# Fitting a nanobody to a charged site on a sulfurtransferase

The site on this sulfurtransferase poses a problem of mixed chemistry. Its helices and loops place acidic and basic side chains close to amides and aromatic rings, so a charge that complements one residue may repel its neighbor.

Target sequence: MLTADPLRRDSEGYLFDPEQWSETVAEAMAREADLTLSDDHWNVLRFMRRHLASEGVAPDVRHVVDFLVAQGELDKKRAKEHLFKLFPYGYMQQACKIAGFQRPRAWSTG

Starting nanobody: QVQLVESGGGLVQAEGSLRLSCLVSGDISDNADMGWYRQAPGKQREFVARIFFRGSTKYADSVRGRFTISKDNSKKTLYLQMGSLQPEDTAVYYCRLEDLRPYWGQGTQVTVSS

This is the structural model for those sequences.
Amino acid sequence: MLTADPLRRDSEGYLFDPEQWSETVAEAMAREADLTLSDDHWNVLRFMRRHLASEGVAPDVRHVVDFLVAQGELDKKRAKEHLFKLFPYGYMQQACKIAGFQRPRAWSTG
Amino acid sequence: QVQLVESGGGLVQAEGSLRLSCLVSGDISDNADMGWYRQAPGKQREFVARIFFRGSTKYADSVRGRFTISKDNSKKTLYLQMGSLQPEDTAVYYCRLEDLRPYWGQGTQVTVSS
Repeated sequence: MLTADPLRRDSEGYLFDPEQWSETVAEAMAREADLTLSDDHWNVLRFMRRHLASEGVAPDVRHVVDFLVAQGELDKKRAKEHLFKLFPYGYMQQACKIAGFQRPRAWSTG
Repeated sequence: QVQLVESGGGLVQAEGSLRLSCLVSGDISDNADMGWYRQAPGKQREFVARIFFRGSTKYADSVRGRFTISKDNSKKTLYLQMGSLQPEDTAVYYCRLEDLRPYWGQGTQVTVSS
């Protein structure tokens, strides 16, 4: 019921209010895309939520890549590959949506 | 303020064992991931082991099967049980905690003699 009911989501499926997010919501949103969240997914998603909480803004893909490199397992190239394997439809379209961020502004429409 | 204090390092003979501890103090979230890293003389710091909030673990290939990471949430302590130690395991070992931002300890020296 989480996919159809009380959450306020825009036409692209992003949450209107990041405060409605929970790990249960994230799992439900991932299932809409046939994605089961592994520990590697949660490593990224929890970083994204921590970054939002501490900086007041959602991280961009470069922040996430830097985070993965700083963890010491992956160099920059492998971190980018890792991130795309986790979210093959893209950081903005998939990772940010599952992390419960509002839809990023496309080009300014005014 | 969050502080991480490593202990348990020292000199040990090859094939020996050692247990490192990392005491976490301060105001941290319940869902932090934690890990161990090490830096040998003249080398870059490298990943050793991670324990995820949900309890699963990950190890560097060089230590898999010899080292075990664990934690005791009631004591706010992260452990690294190191077995079958070899001279190449000689390094300063650092505790890391992933909360609102990463936190590092000051490190504890492990020296493995042949």

All structures and binding effects here are computed rather than measured. Numbering is sequential along each chain and follows no antibody scheme. Each variant is made from, and compared with, the best design so far, called the incumbent.

In the starting model, the binder's CDR2 loop meets target D39, D40 and E73. Binder D33 in CDR1 and E98 in CDR3 pair with target R46 and R50, respectively, while framework residues Y37 and F47 cover target Q71 through E73.

## CDR2 and the surrounding charge pairs

R50N/K58Y is predicted to be detrimental to binding relative to the starting design. Binder R50 lies against target Q71 and forms a salt bridge with E73, while binder K58 pairs with target D40 and E73. The variant has no reliable modelled position, plausibly because two neutral side chains leave these acids without partners.

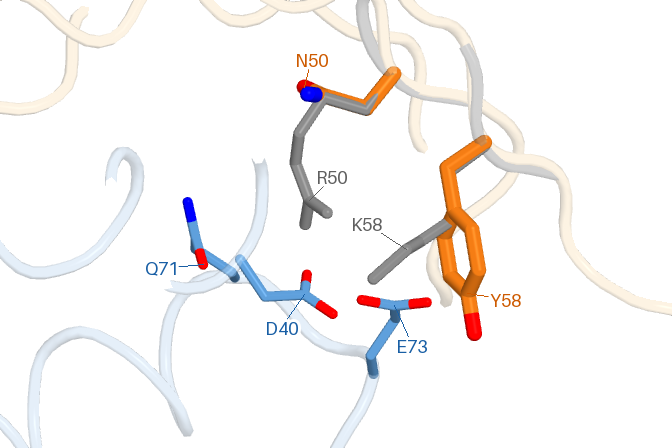
R50N/K58Y laid onto the incumbent's pose, with old side chains in gray, new ones in orange, and target D40, Q71 and E73 in blue. Throughout, dashed lines are the polar contacts of just the one model drawn; the text follows the consensus of the predictions, so the two can differ.

Should the binder carry R50Y/F53Q, its affinity is expected to fall. Tyrosine cannot reproduce the salt bridge to target E73, and glutamine removes the ring that rests on target R46. Either loss could matter, and the new contacts are uncertain.

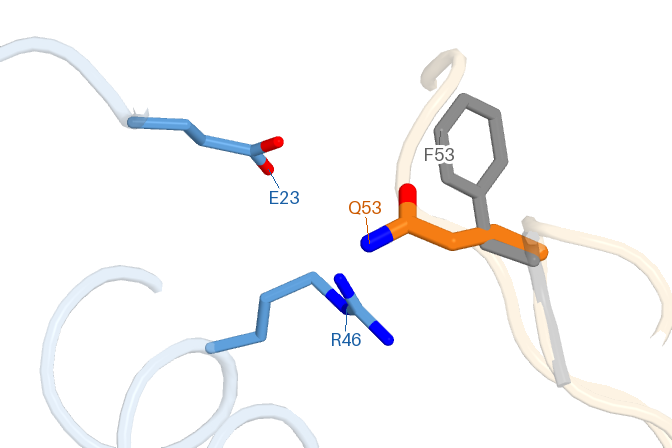
F53Q laid onto the incumbent's pose near target E23 and R46.

For F52W/E98A, the prediction is weakened binding. Binder F52 sits against target D39, and binder E98 pairs with target R50. The larger ring may fit poorly or the charge may be missed, but the model offers no dependable arrangement to decide between them.

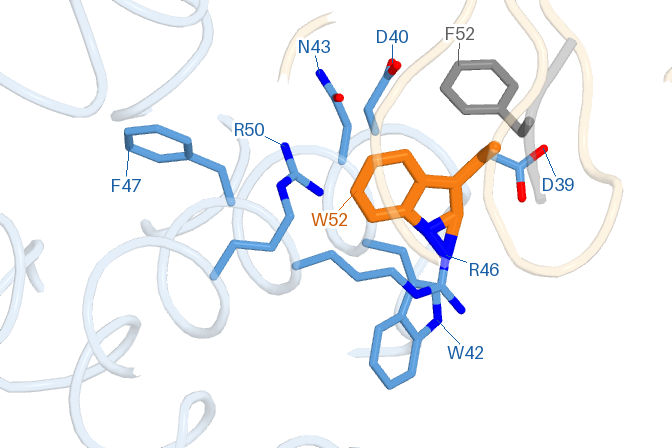
F52W with target residues including D39, W42 and N43.

With R54I/S56Y present, the binder's hold is predicted to loosen. Binder R54 lies near target R46, so isoleucine might relieve repulsion, but tyrosine replaces the small serine that hydrogen-bonds to target D39. That cost may outweigh any relief, although the variant's placement is unresolved.

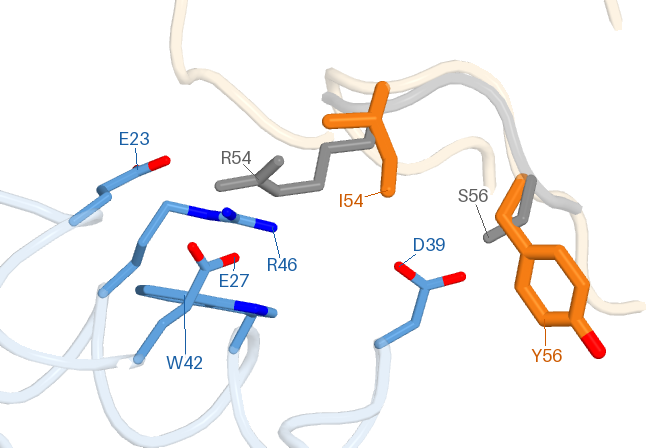
R54I/S56Y laid onto the incumbent's pose near target D39, W42 and R46.

The A32L/D33G variant underperforms the incumbent in computed binding. Binder A32 makes no consistent contact, whereas D33 forms a salt bridge with target R46. Losing that pair is a plausible cause, though without a trustworthy pose, a change in CDR1 shape is also possible.

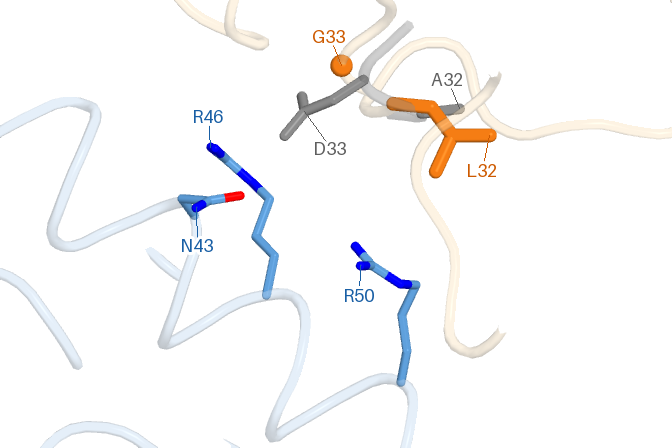
A32L/D33G with target N43, R46 and R50.

S56K/L100Q is likely detrimental to binding, according to the prediction. Binder L100 only grazes target R50, while S56 hydrogen-bonds to target D39. Lysine would seem to suit an aspartate, yet no clear binding mode emerges, perhaps because it is too long for this spot. The starting design remains the incumbent.

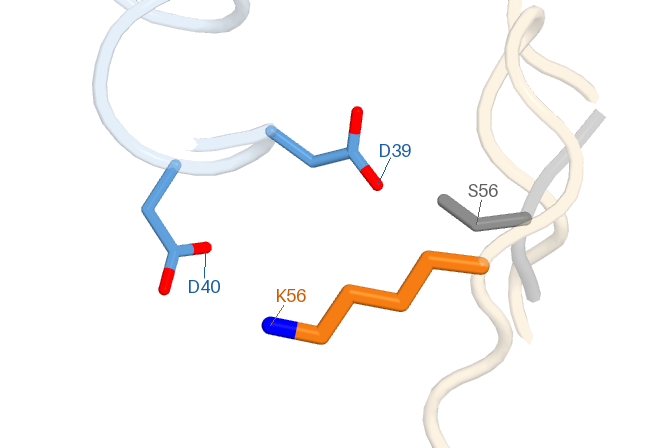
S56K with target D39 and D40.

Should the binder carry F52L/K58R, its predicted affinity rises. Leucine keeps the contact with target D39. Arginine retains the salt bridge to target D40 and still lies against E73, though no longer bridging to it. Binder R54 also settles against target D39 and W42, gaining a backbone hydrogen bond to D39. A better seating of CDR2 may explain the gain, and both substitutions carry forward.

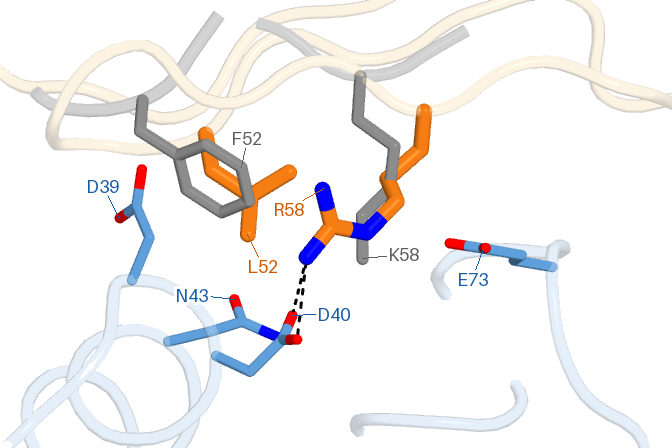
F52L/K58R with target D39, D40, N43 and E73.

## CDR1, CDR3 and the target's helices

For D33P/E98K, the computed verdict is greatly weakened binding. In this incumbent, binder D33 only brushes target N43 and Q71, and E98 only brushes target R50 and F67. Such light contacts do not explain the large loss, and the variant cannot be placed reliably. Proline may distort CDR1, or lysine may repel target R50.

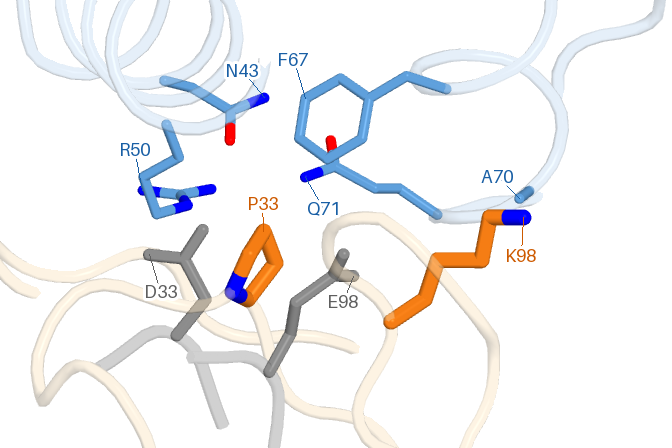
D33P/E98K with target residues including N43, R50, F67 and Q71.

Provided S56G/R96V is present, the hold is expected to loosen sharply. Binder S56 nestles against target D39 with side-chain and backbone hydrogen bonds, while R96 scarcely reaches target A70. The new geometry is uncertain, but glycine removes a hydroxyl and may make CDR2 too flexible. Valine could also contribute.

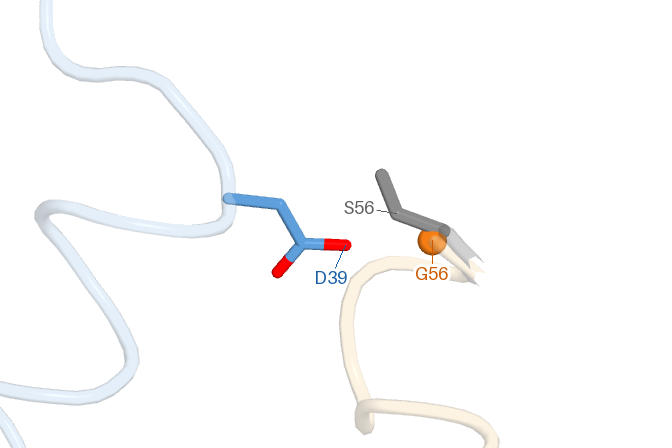
S56G laid onto the incumbent's pose beside target D39.

The N31L/L100F variant far outperforms the incumbent in predicted binding. Binder position 31 gives up a backbone hydrogen bond to target R46 and gains no steady contact. Position 100 shifts from target R50 to S54, where the ring offers a broad surface. Binder D33 now forms salt bridges with target R46 and R50, and L52 reaches target N43, although R54 loses a salt bridge to target E23. The charge pairing at D33 may account for much of the gain, but neither substitution is isolated. Both join the incumbent.

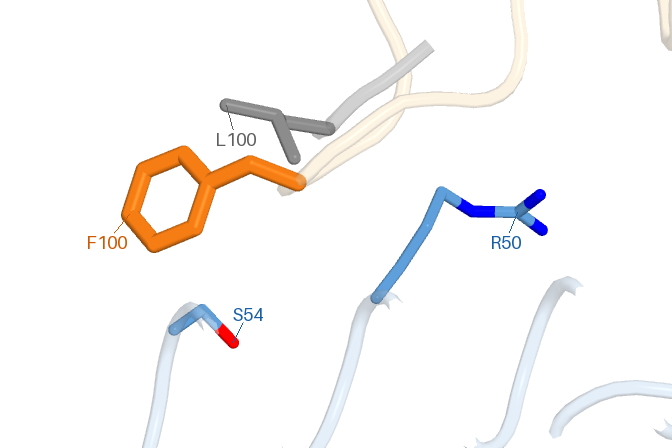
L100F with target R50 and S54.

R54K/R96T is predicted to be strongly detrimental. Binder R54 pairs with target E27, lies against D39 and W42, and makes a backbone hydrogen bond to D39. Binder R96 hydrogen-bonds to the backbone of target A70. Lysine keeps the charge but lacks the flat guanidinium group, and threonine lacks arginine's reach, which may explain why no convincing complex forms in the model.

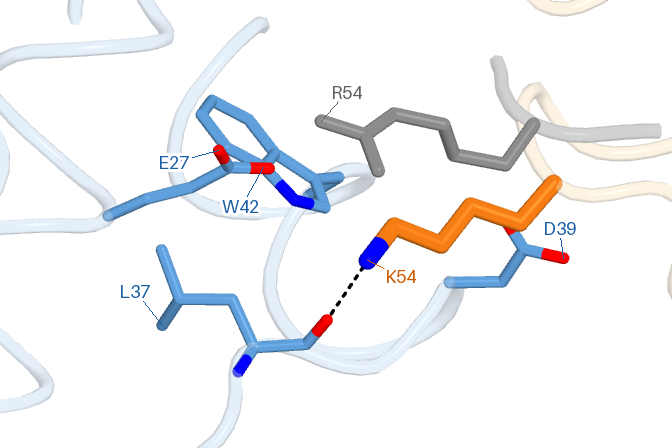
R54K with target E27, L37, D39 and W42.

Should the binder carry R50T/S56K, its modelled affinity falls steeply. Threonine cannot replace the arginine that lies along target Q71 and pairs with E73, and lysine again displaces the serine bonded to target D39. The pose is unresolved, but the result agrees with the earlier losses involving binder R50 and S56K.

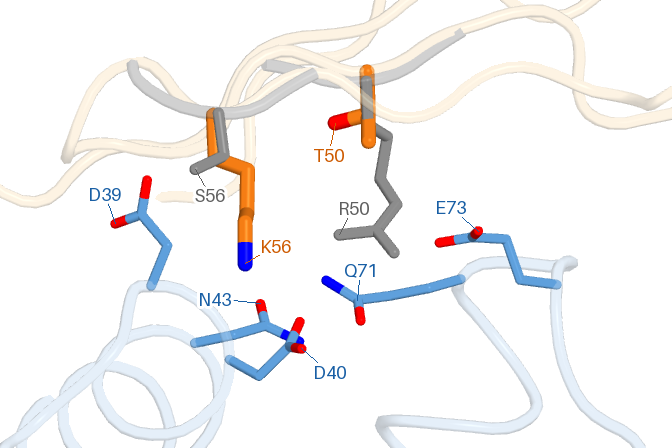
R50T/S56K laid onto the incumbent's pose near target D39, Q71 and E73.

For D33L/F100R, the prediction is weaker binding. Binder position 33 trades its salt bridges with target R46 and R50 for contact with F67 and Q71. Position 100 leaves target S54 and finds no steady partner. Binder R50 and R58 gain salt bridges to target D40 and E73, respectively, but binder R50 lifts away from target Q71, and F53 from target E23 and W42. The new contacts apparently do not repay those lost.

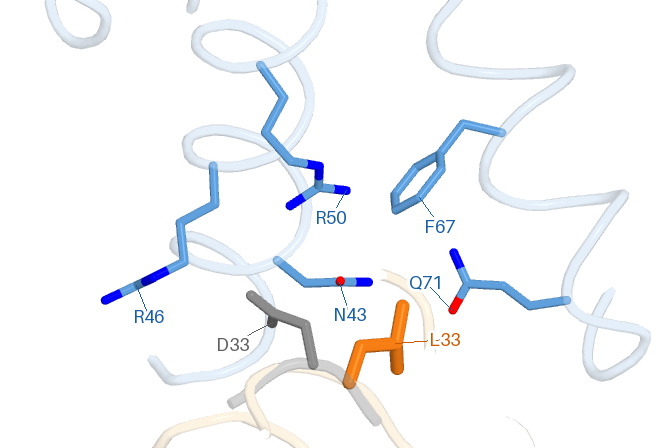
D33L with target residues including R46, R50, F67 and Q71.

## The surface around target D39 and R46

With L52F/S56N present, the binder's hold is predicted to tighten. The restored phenylalanine touches target D39 but not N43, and asparagine keeps a hydrogen bond to D39, though not serine's backbone bond. Binder R50 gains a hydrogen bond to the backbone of target Q71, E98 settles against that glutamine, and R58 pairs with target E73. These gains may outweigh the contacts that binder F47 loses with target G72 and binder R54 with target D39. The variant becomes the incumbent.

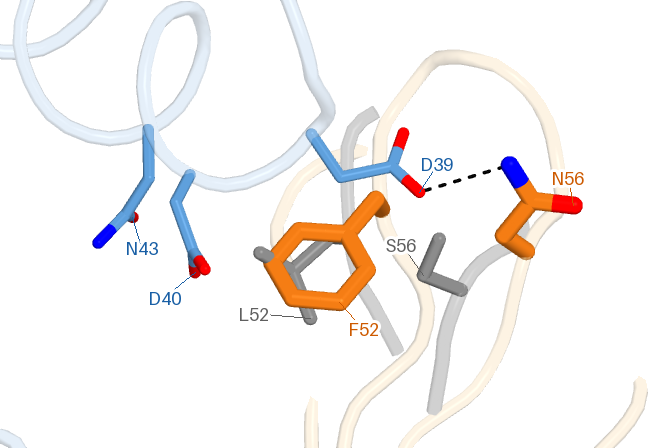
L52F/S56N with target D39, D40 and N43.

The F53Y/N56S variant underperforms the incumbent in modelled binding. Binder F53 rests on target E23, W42 and R46; tyrosine adds a hydrogen bond to E23 but loses W42. Serine still bonds to target D39 but fits less closely, and binder E98 no longer lies against target Q71. The added hydrogen bond seems insufficient to offset the looser fit.

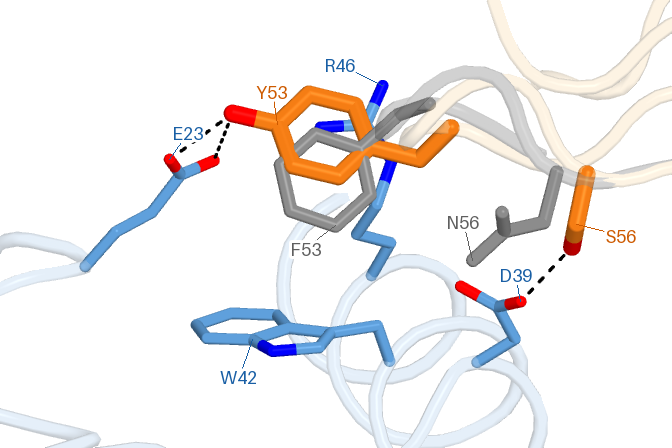
F53Y/N56S with target E23, D39, W42 and R46.

F53R/N56S is expected to be strongly detrimental relative to the incumbent. It shares N56S with the preceding variant, so the steeper loss points to arginine at position 53. No firm pose emerges, but a positive charge in place of the ring could repel target R46 and forfeit the contact with W42.

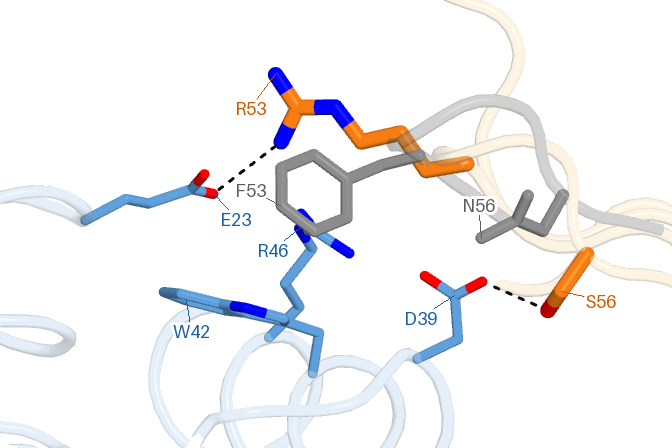
F53R/N56S with target E23, D39, W42 and R46.

Should the binder carry D33F/D99E, its predicted affinity drops sharply. Binder D99 only grazes target R50, and glutamate preserves its charge. Phenylalanine removes the carboxylate paired with target R46 and R50, making it the likelier cause, though the new contacts cannot be established.

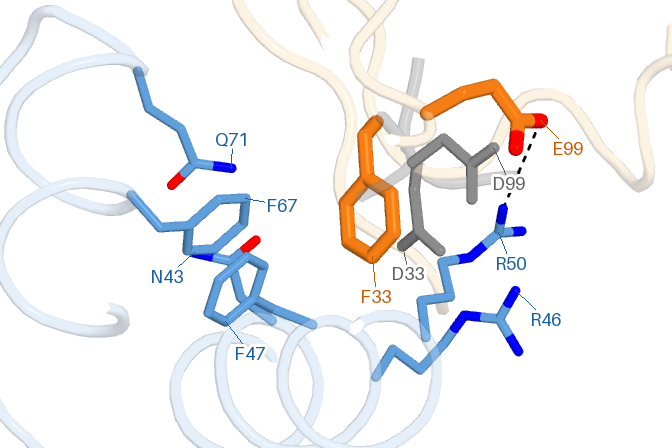
D33F/D99E with target residues including R46, R50 and F67.

## The interface as a whole

The best design is the incumbent produced by L52F/S56N. It differs from the start by N31L/S56N/K58R/L100F, since position 52 has returned to phenylalanine. Its predicted binding is far better than the starting design's, and its interface is modelled with confidence.

Final sequence: QVQLVESGGGLVQAEGSLRLSCLVSGDISDLADMGWYRQAPGKQREFVARIFFRGNTRYADSVRGRFTISKDNSKKTLYLQMGSLQPEDTAVYYCRLEDFRPYWGQGTQVTVSS

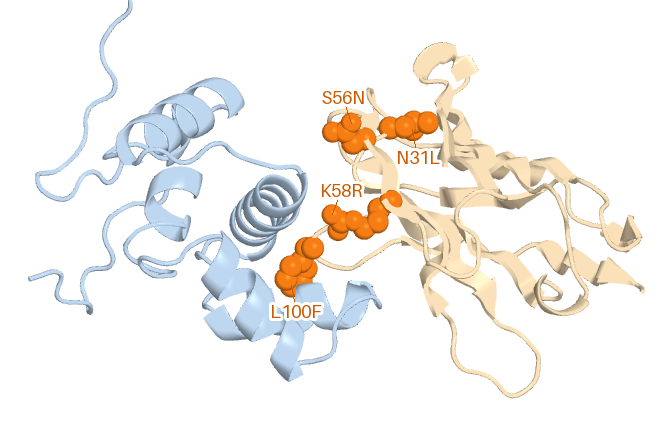
The final complex, with the target in pale blue, the binder in pale orange and side chains that differ from the start as orange spheres.

Because the substitutions come in pairs, preferences at single positions are largely inferred. The predictions favor matching charge locally, with binder D33 against target R46 and R50, and binder R50 and R58 against the acidic patch of target D40 and E73. They also favor keeping arginine at binder position 54, beside target L37, D39 and W42, and at 96, within reach of the backbone of target A70. A compact hydrogen-bonding side chain at 56 suits target D39, while binder Y37 and E98 engage target Q71.

Phenylalanines supply much of the remaining fit: binder F52 on target D39, F53 on target E23, W42 and R46, and F100 on target H51, S54 and E55. The predictions argue against removing the charges at binder positions 33 and 50, placing glycine or a long or bulky side chain at 56, and exchanging the rings at 53 and 100 for arginine.